Scientist: The target is an AlpA family transcriptional regulator from Morganellaceae, possibly one domain of it: MLIRKVEIENKDDINQEVAMKKETNLLVDMKYITECTKMTDKWFYALIKKGQFPKPIKLGRSSRWWLSDIHDWISSQQEGARHD

The starting minibinder is: QEEEEEEEERRARRRALQKEMMEELLIQFQEWQEEFREDYEERKKKIKKAGKKAAKEEEEELEMDLQQFQQTSQQLMQQIEQRVQQAVQQIEQQ

The predicted pose of the binder on its target:
């Protein structure tokens, strides 16, 4: 009820700060990608090996992608499902 | 005159958004540089404890990782302006 709403809004406030940071954050990690697509990291790494997903930018142990490259990839998958 | 004021406001919002995006990238770069530096120091300590042959192989791998890190960082810095402009354009089209 109201107490539960307050707790959810507090979590939503934290998630909103993360989402705003990601809108201005041009480099995203695999966690963002899996959350956005609902697919697993293993699934994406298999696609990378096949050349069917953008290769990561590796800085030390961290892997990052340009957000624009991820959006372009998602758009290309959705166009394949479009009906004419 | 009003069109000029609207254009100046759009340019100011674009510059503010570009600045925020650049600041986020700089924060991430600082975090990556610090993370790599810590890993580099830890691996050097392990090399001092390893046998001579294993130390040589690990030292060569560490040097290659350093060179790759420097090259990747330079490539990212060269792409930043284009990527920021693309992101701002996509947001403005929404």

Every structure and outcome here is computed, and none is confirmed by experiment.

The first step makes L25V and E35L in the binder's first helix and R83S in its second. Is binding predicted to be preserved?

Colleague: No, predicted binding is greatly reduced, and the variant has no reliable pose. Binder Leu25 originally rests against target Leu26, Leu27 and Trp66, while Glu35 is peripheral. Binder Arg83 lies on target Trp66, hydrogen-bonds to Ser68 and pairs with Asp69. Valine and serine may be too short for those jobs.

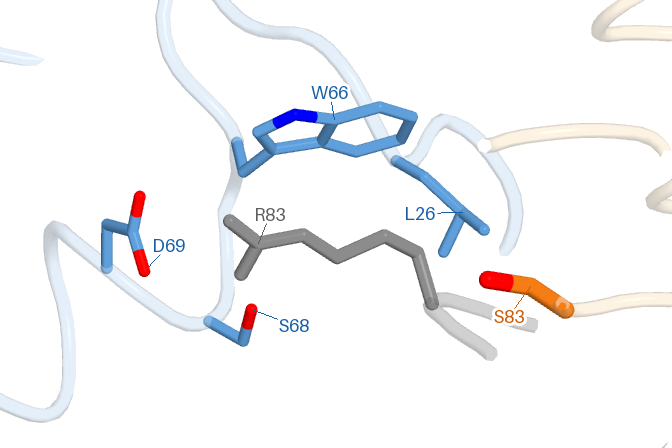
R83S is overlaid on the earlier pose near target Trp66, Ser68 and Asp69, with the old side chain gray, the new one orange and target residues blue. Dashes in these pictures mark polar contacts in a single prediction; only those that persist from model to model count as bonds in the text.

Scientist: Does the variant with R83M and first-helix L17H lose affinity?

Colleague: Yes, much of the predicted affinity is lost, along with any dependable pose. Binder Leu17 only grazes target Thr24, so I suspect position 83. Methionine offers a long, nonpolar chain but lacks arginine's charge and hydrogen-bond donors.

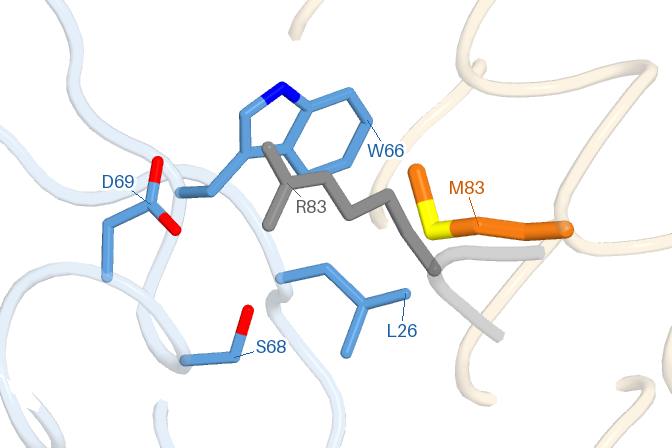
R83M is overlaid on the earlier pose beside target Leu26, Trp66, Ser68 and Asp69.

Scientist: Do M21E and E24N in the first helix, with Q90L in the second, enhance binding?

Colleague: No, they sharply reduce modelled binding and leave the placement uncertain. Binder Glu24 and Gln90 hardly reach the target, whereas Met21 nestles against target Thr24 and Leu26. A carboxylate probably suits that partly hydrophobic spot poorly.

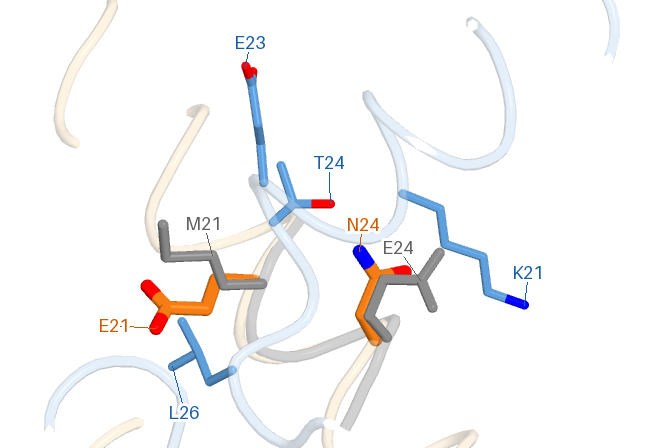
M21E and E24N appear on the earlier pose with target Lys21, Glu23, Thr24 and Leu26.

Scientist: What happens to binding with Q79M and R83F, a turn apart on the second helix?

Colleague: It is predicted to fall steeply, with no credible pose. Binder Gln79 hydrogen-bonds to target Trp66, and Arg83 to target Ser68. Neither replacement can readily keep those bonds, and extra hydrophobic surface apparently doesn't compensate.

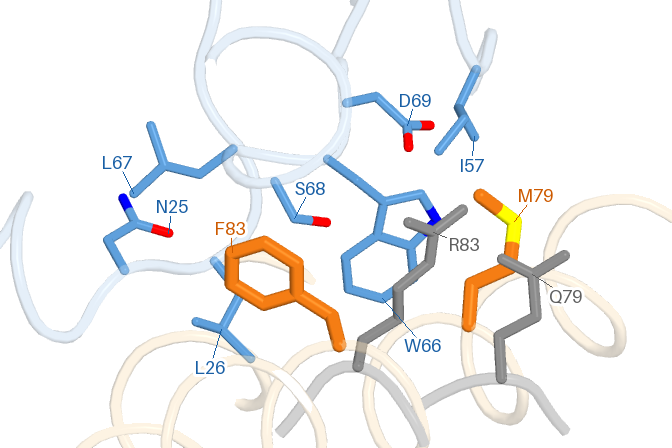
R83F and Q79M appear on the earlier pose near target Ile57, Trp66, Ser68 and Asp69.

Scientist: In which direction do M21Q, Q28P and Q90R shift affinity?

Colleague: Downward; expected affinity drops a long way, and the complex is poorly defined. Binder Gln28, midway along the first helix, hydrogen-bonds to target Asn25. Proline removes that amide and may kink the helix, while Gln21 makes one of the binder's packing positions more polar.

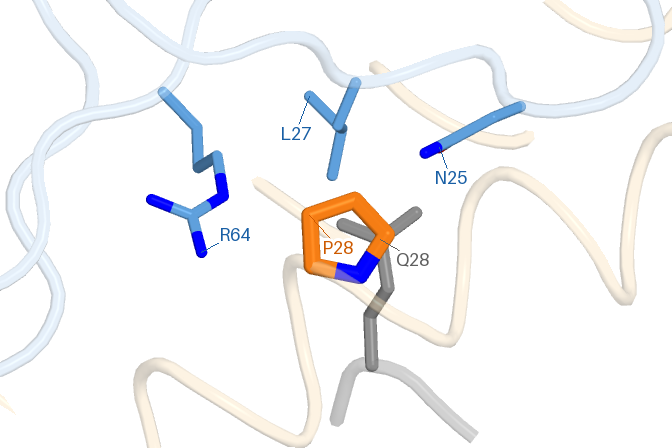
Q28P is laid onto the earlier pose beside target Asn25, Leu27 and Arg64.

Scientist: Should E24A, L76V and Q90E together be considered a gain-of-binding variant?

Colleague: Yes, it gains predicted binding and replaces the starting design as the incumbent. In the binder's second helix, Glu90 forms a salt bridge with target Lys21, and Val76 only brushes target Leu27, Ile57 and Trp66, where leucine packed closely. Binder Ala24 has no lasting contact. The pose shifts, pairing binder Glu20 with target Lys22. The new charge pairs may outweigh the lost packing, but no single mutation can take credit.

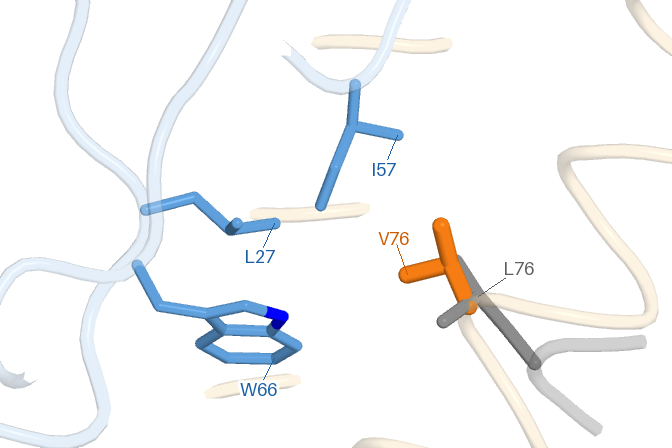
L76V is shown with target Leu27, Ile57 and Trp66, the old binder laid onto the new pose.

Scientist: Is binding preserved when that incumbent receives M21Y, E42K and R83K?

Colleague: Preserved and improved in the prediction, so all three carry forward. As the pose shifts, binder Tyr21 settles on target Thr24 and Leu26, whereas methionine lay against target Lys21 and Lys22. Binder Lys83 keeps arginine's contacts with target Trp66, Ser68 and Asp69, as another long cation might. First-helix position 42 makes no stable contact either way. Tyrosine's broad ring plausibly helps, though its effect isn't isolated.

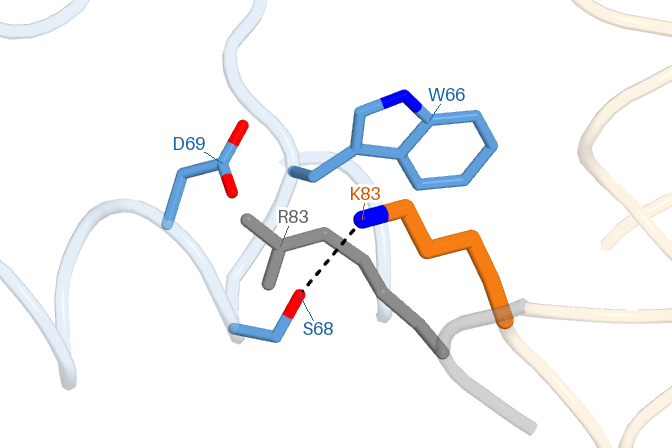
R83K is shown with target Trp66, Ser68 and Asp69, the old binder laid onto the new pose.

Scientist: Does a variant with Q28W and W32Y in the first helix and Q68W in the second lose affinity?

Colleague: Yes, the computed loss is large, and no trustworthy pose emerges. Binder Trp32 lies along target Ile57, Lys58, Leu59, Ser63 and Arg64 and hydrogen-bonds to Ser62. Tyrosine may fit these strands differently, and tryptophan at binder position 28 may crowd target Asn25. Binder Gln68 only skims target Lys58.

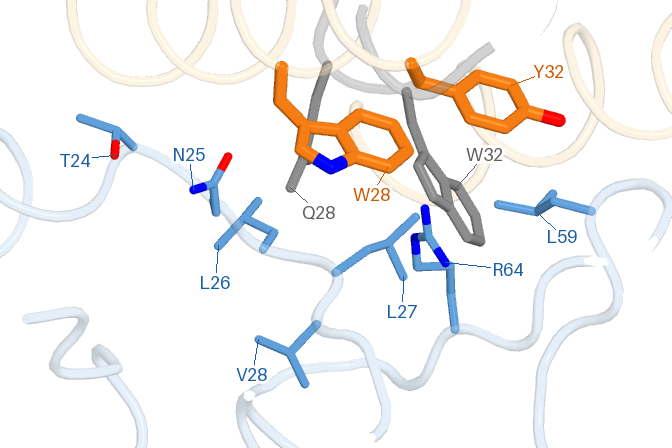
W32Y and Q28W are drawn with target Asn25, Leu27, Leu59 and Arg64.

Scientist: Do Q28E, Q33M and Q68E enhance binding?

Colleague: No, they greatly reduce predicted binding. Binder Glu28 still rests on target Asn25, first-helix Met33 grazes target Leu59 as glutamine did, and binder position 68 loses only a faint touch on target Lys58. The contacts don't explain so large a drop.

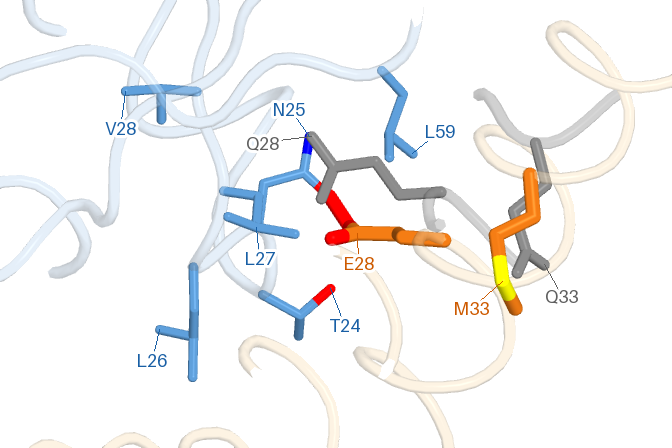
Q28E and Q33M are drawn with target Asn25, Leu26, Leu27 and Leu59.

Scientist: What happens to binding with Q28N and Q68G?

Colleague: It is predicted to go up, making this the incumbent. Binder Asn28 trades target Asn25 for packing against Leu26 and a hydrogen bond to the Leu27 backbone, which the shorter amide may be better placed to make. The pose adjusts: binder Tyr21 bonds to the target's Asn25 backbone, while binder Lys83 loses its salt bridge. Binder Gly68 has no persistent contact but could contribute indirectly.

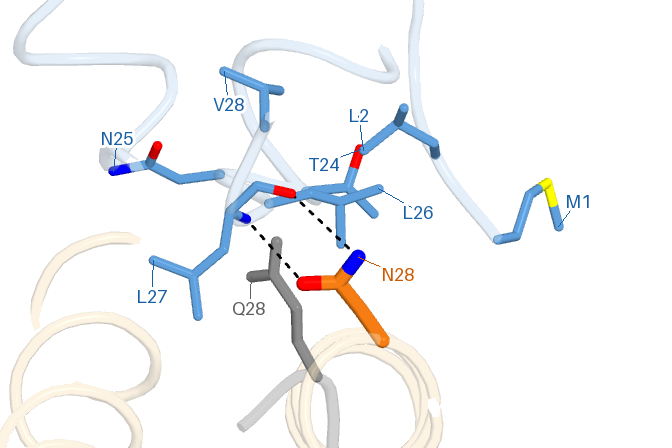
Q28N is shown beside target Asn25, Leu26, Leu27 and Val28.

Scientist: Which way does affinity move with R10K and W32I, both in the first helix?

Colleague: Downward; modelled affinity drops sharply. Binder position 10 has no steady partner, which points to position 32. Isoleucine keeps target Leu27, Leu59 and Arg64 but loses Ile57, Lys58, Ser63 and the bond to Ser62, and the pose moves. A small branched side chain probably cannot cover what a flat ring does.

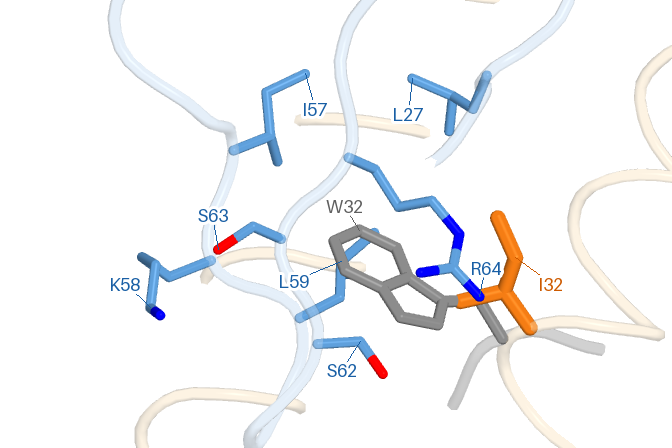
W32I is shown among target Leu27, Ile57, Leu59, Ser62 and Arg64.

Scientist: Should Y21W, N28S and E35Q count as a gain of binding?

Colleague: No, they bring a large predicted loss. In an altered pose, binder Trp21 lies on target Lys21 and Lys22, giving up tyrosine's hydrogen bonds to the backbone of target Glu23, Thr24 and Asn25. Binder Ser28 loses steady contact, and Gln35 cannot keep glutamate's salt bridge with target Arg64. Any of these polar losses could matter.

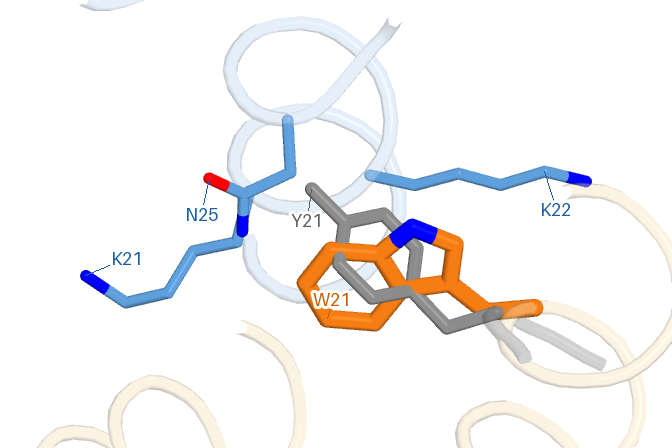
Y21W appears with target Lys21, Lys22 and Asn25, the old binder laid onto the new pose.

Scientist: Is binding preserved with E58A, E61I and Q79Y, all in the second helix?

Colleague: No, computed binding is much reduced, with no settled pose. Binder Glu58 and Glu61 both pair with Arg61 in a target loop, and their replacements are uncharged. Tyrosine at binder position 79 may also be too bulky beside target Trp66.

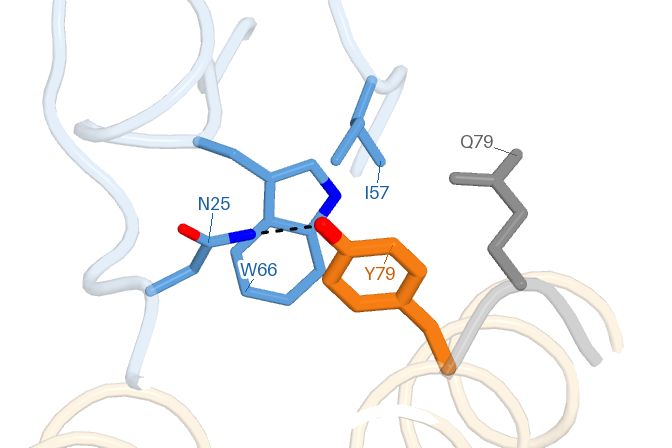
Q79Y is drawn near target Asn25, Ile57 and Trp66.

Scientist: Does the N28Y, Q79M and I80Y variant lose affinity?

Colleague: Yes, predicted affinity falls heavily, and the binder can't be placed reliably. This step removes the amides that bond to target Leu27 and Trp66. It also enlarges binder Ile80, which already leans on that tryptophan, so crowding may add to the cost.

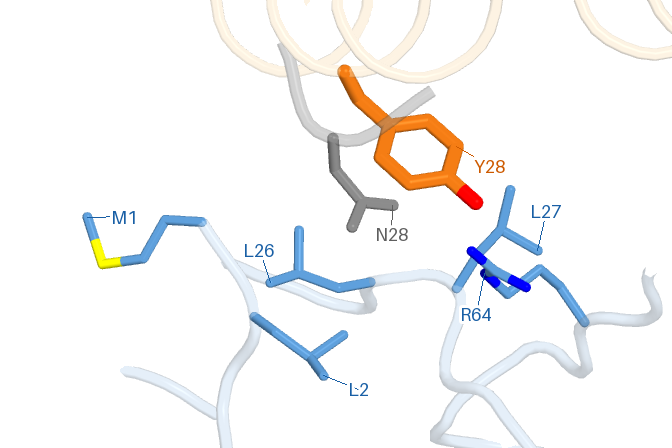
N28Y is overlaid on the earlier pose near target Leu26, Leu27 and Arg64.

Scientist: Does R43W in the first helix, with E58Y and D65I in the second, enhance binding?

Colleague: No, it strongly reduces expected binding. Binder Trp43 stays against target Arg61 and removes a like-charge pairing. However, the pose shifts, binder positions 58 and 61 lose their salt bridges to that arginine, and position 65 leaves target Gly60. Losing hold of this loop seems to outweigh any relief.

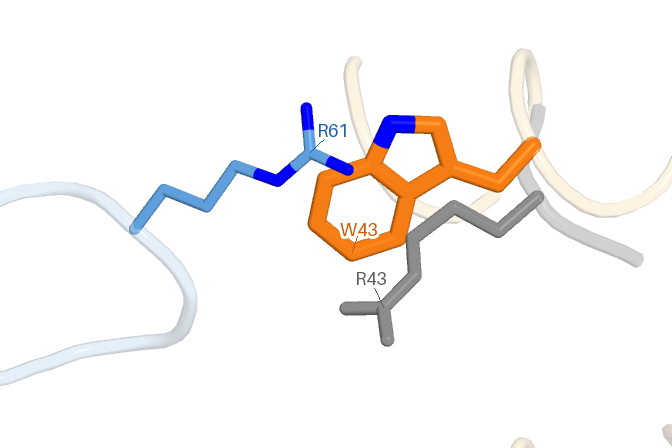
R43W is shown next to target Arg61.

Scientist: What happens with first-helix L25M and F29Q plus second-helix S73R?

Colleague: Modelled binding goes far down, without a convincing pose. Binder Leu25 and Phe29 cover target Leu26 and Leu27 respectively, and binder Ser73 just reaches target Leu59. An amide and a bulky cation are probably poor neighbours for those leucines.

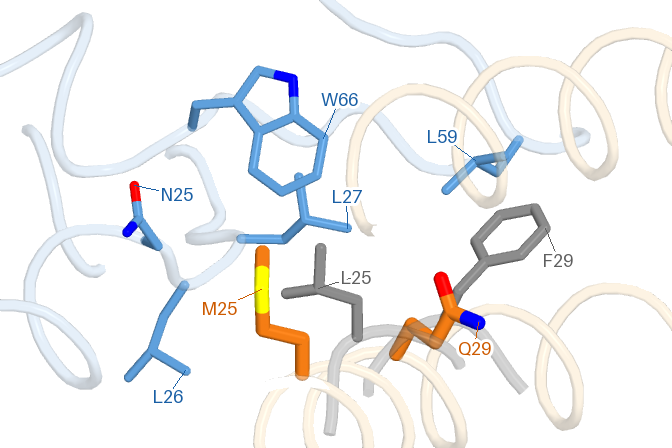
L25M and F29Q are drawn with target Leu26, Leu27, Leu59 and Trp66.

Scientist: In which direction do W32F, T72I and K83R shift affinity?

Colleague: Neither; predicted affinity is about unchanged, and the incumbent stays. Binder Phe32 covers much of tryptophan's site without the hydrogen bond to target Ser62, suggesting the ring matters more than that bond. Second-helix Ile72 meets target Leu59 as threonine did. In the shifted pose, binder Arg83 adds bonds to target Asn25 and Ser68, which could mask a cost elsewhere.

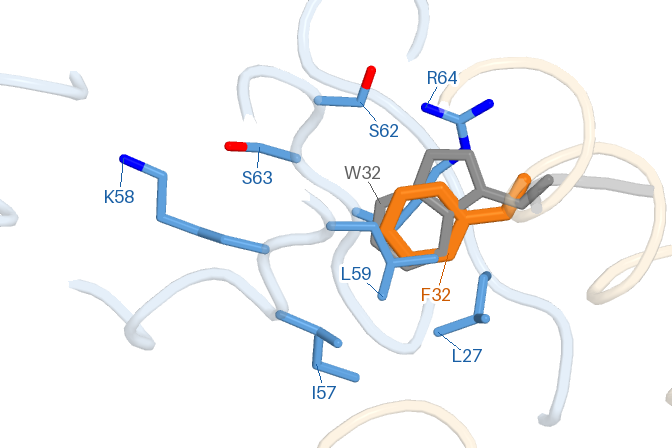
W32F is shown among target Ile57, Leu59, Ser62, Ser63 and Arg64.

Scientist: Should E58M with Q79E be considered a gain-of-binding variant?

Colleague: No, it is roughly neutral in the prediction and isn't kept. Although the pose moves, binder Glu79 retains the packing and hydrogen bond with target Trp66, presumably accepting from the indole NH. Binder Met58 gives up a salt bridge to target Arg61, so that pair appears dispensable here.

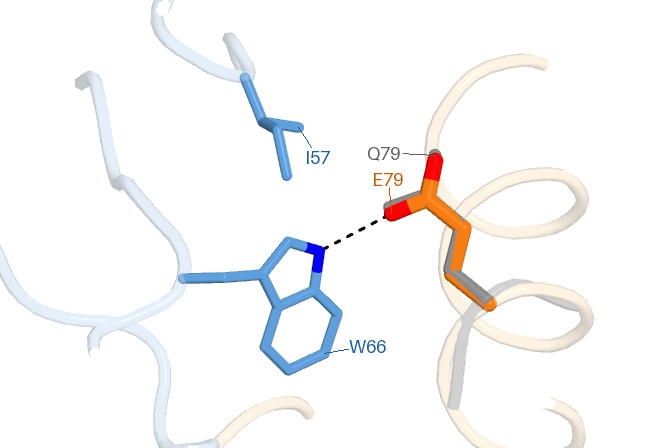
Q79E appears with target Ile57 and Trp66, the old binder laid onto the new pose.

Scientist: Is binding preserved with N28H and Q79M?

Colleague: No, predicted binding is greatly reduced. Binder His28 still touches target Leu26, and binder Met79 still touches target Trp66, but the hydrogen bonds from both positions disappear and the pose shifts. Packing alone seems insufficient at one or both sites.

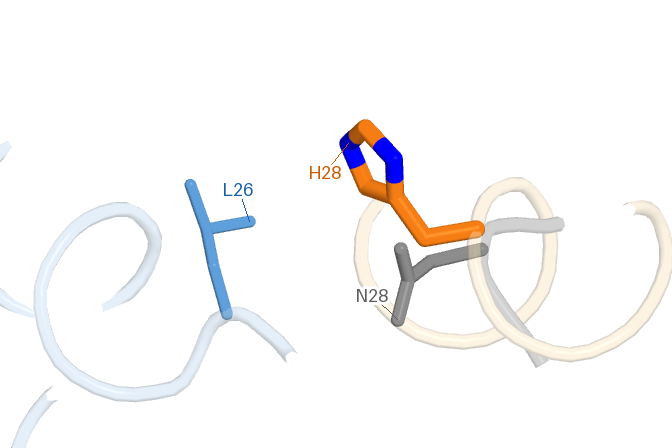
N28H appears beside target Leu26, the old binder laid onto the new pose.

Scientist: Which design is best overall?

Colleague: The incumbent carrying M21Y, E24A, Q28N, E42K, Q68G, L76V, R83K and Q90E. It has a confidently modelled interface and is predicted to bind far better than the start. Its sequence is: QEEEEEEEERRARRRALQKEYMEALLINFQEWQEEFREDYEKRKKKIKKAGKKAAKEEEEELEMDLQGFQQTSQQVMQQIEQKVQQAVQEIEQQ

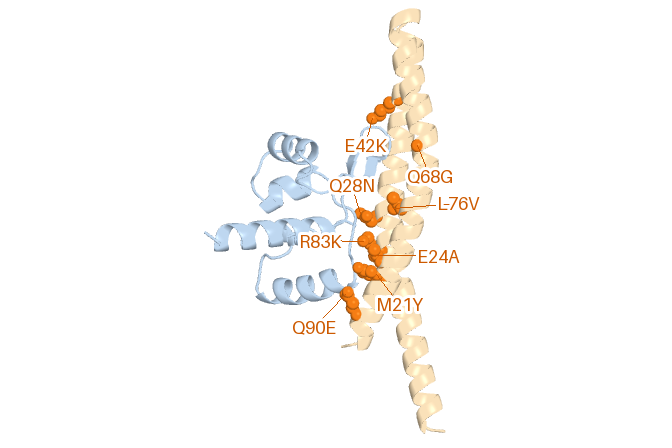
The whole final complex shows the target in pale blue and the binder in pale orange, with side chains that differ from the start as orange spheres.

Scientist: What does this target want from a binder?

Colleague: The predictions favor a hydrophobic centre edged by well-placed polar groups. Binder position 32 suits tryptophan, or perhaps phenylalanine, across the target strands around Leu59 and Arg64. Binder Leu25, Phe29, Phe36, Phe69, Val76 and Ile80 supply nonpolar cover for target Leu26, Leu27, Ile57, Leu59 and Trp66.

Around that centre, they favor binder Tyr21 and Asn28 for bonding to the target's backbone from Glu23 to Leu27. Beside target Trp66, they favor glutamine or glutamate at binder position 79 and lysine or arginine at 83. Acidic binder residues complement the target's arginines, with position 35 facing Arg64 and positions 58 and 61 facing Arg61.

They disfavor isoleucine at binder position 32, proline or bulky rings at 28, hydrophobic replacements at 79 or 83, and losing both salt bridges to target Arg61. Because every step combines mutations, these preferences for individual positions remain inferences.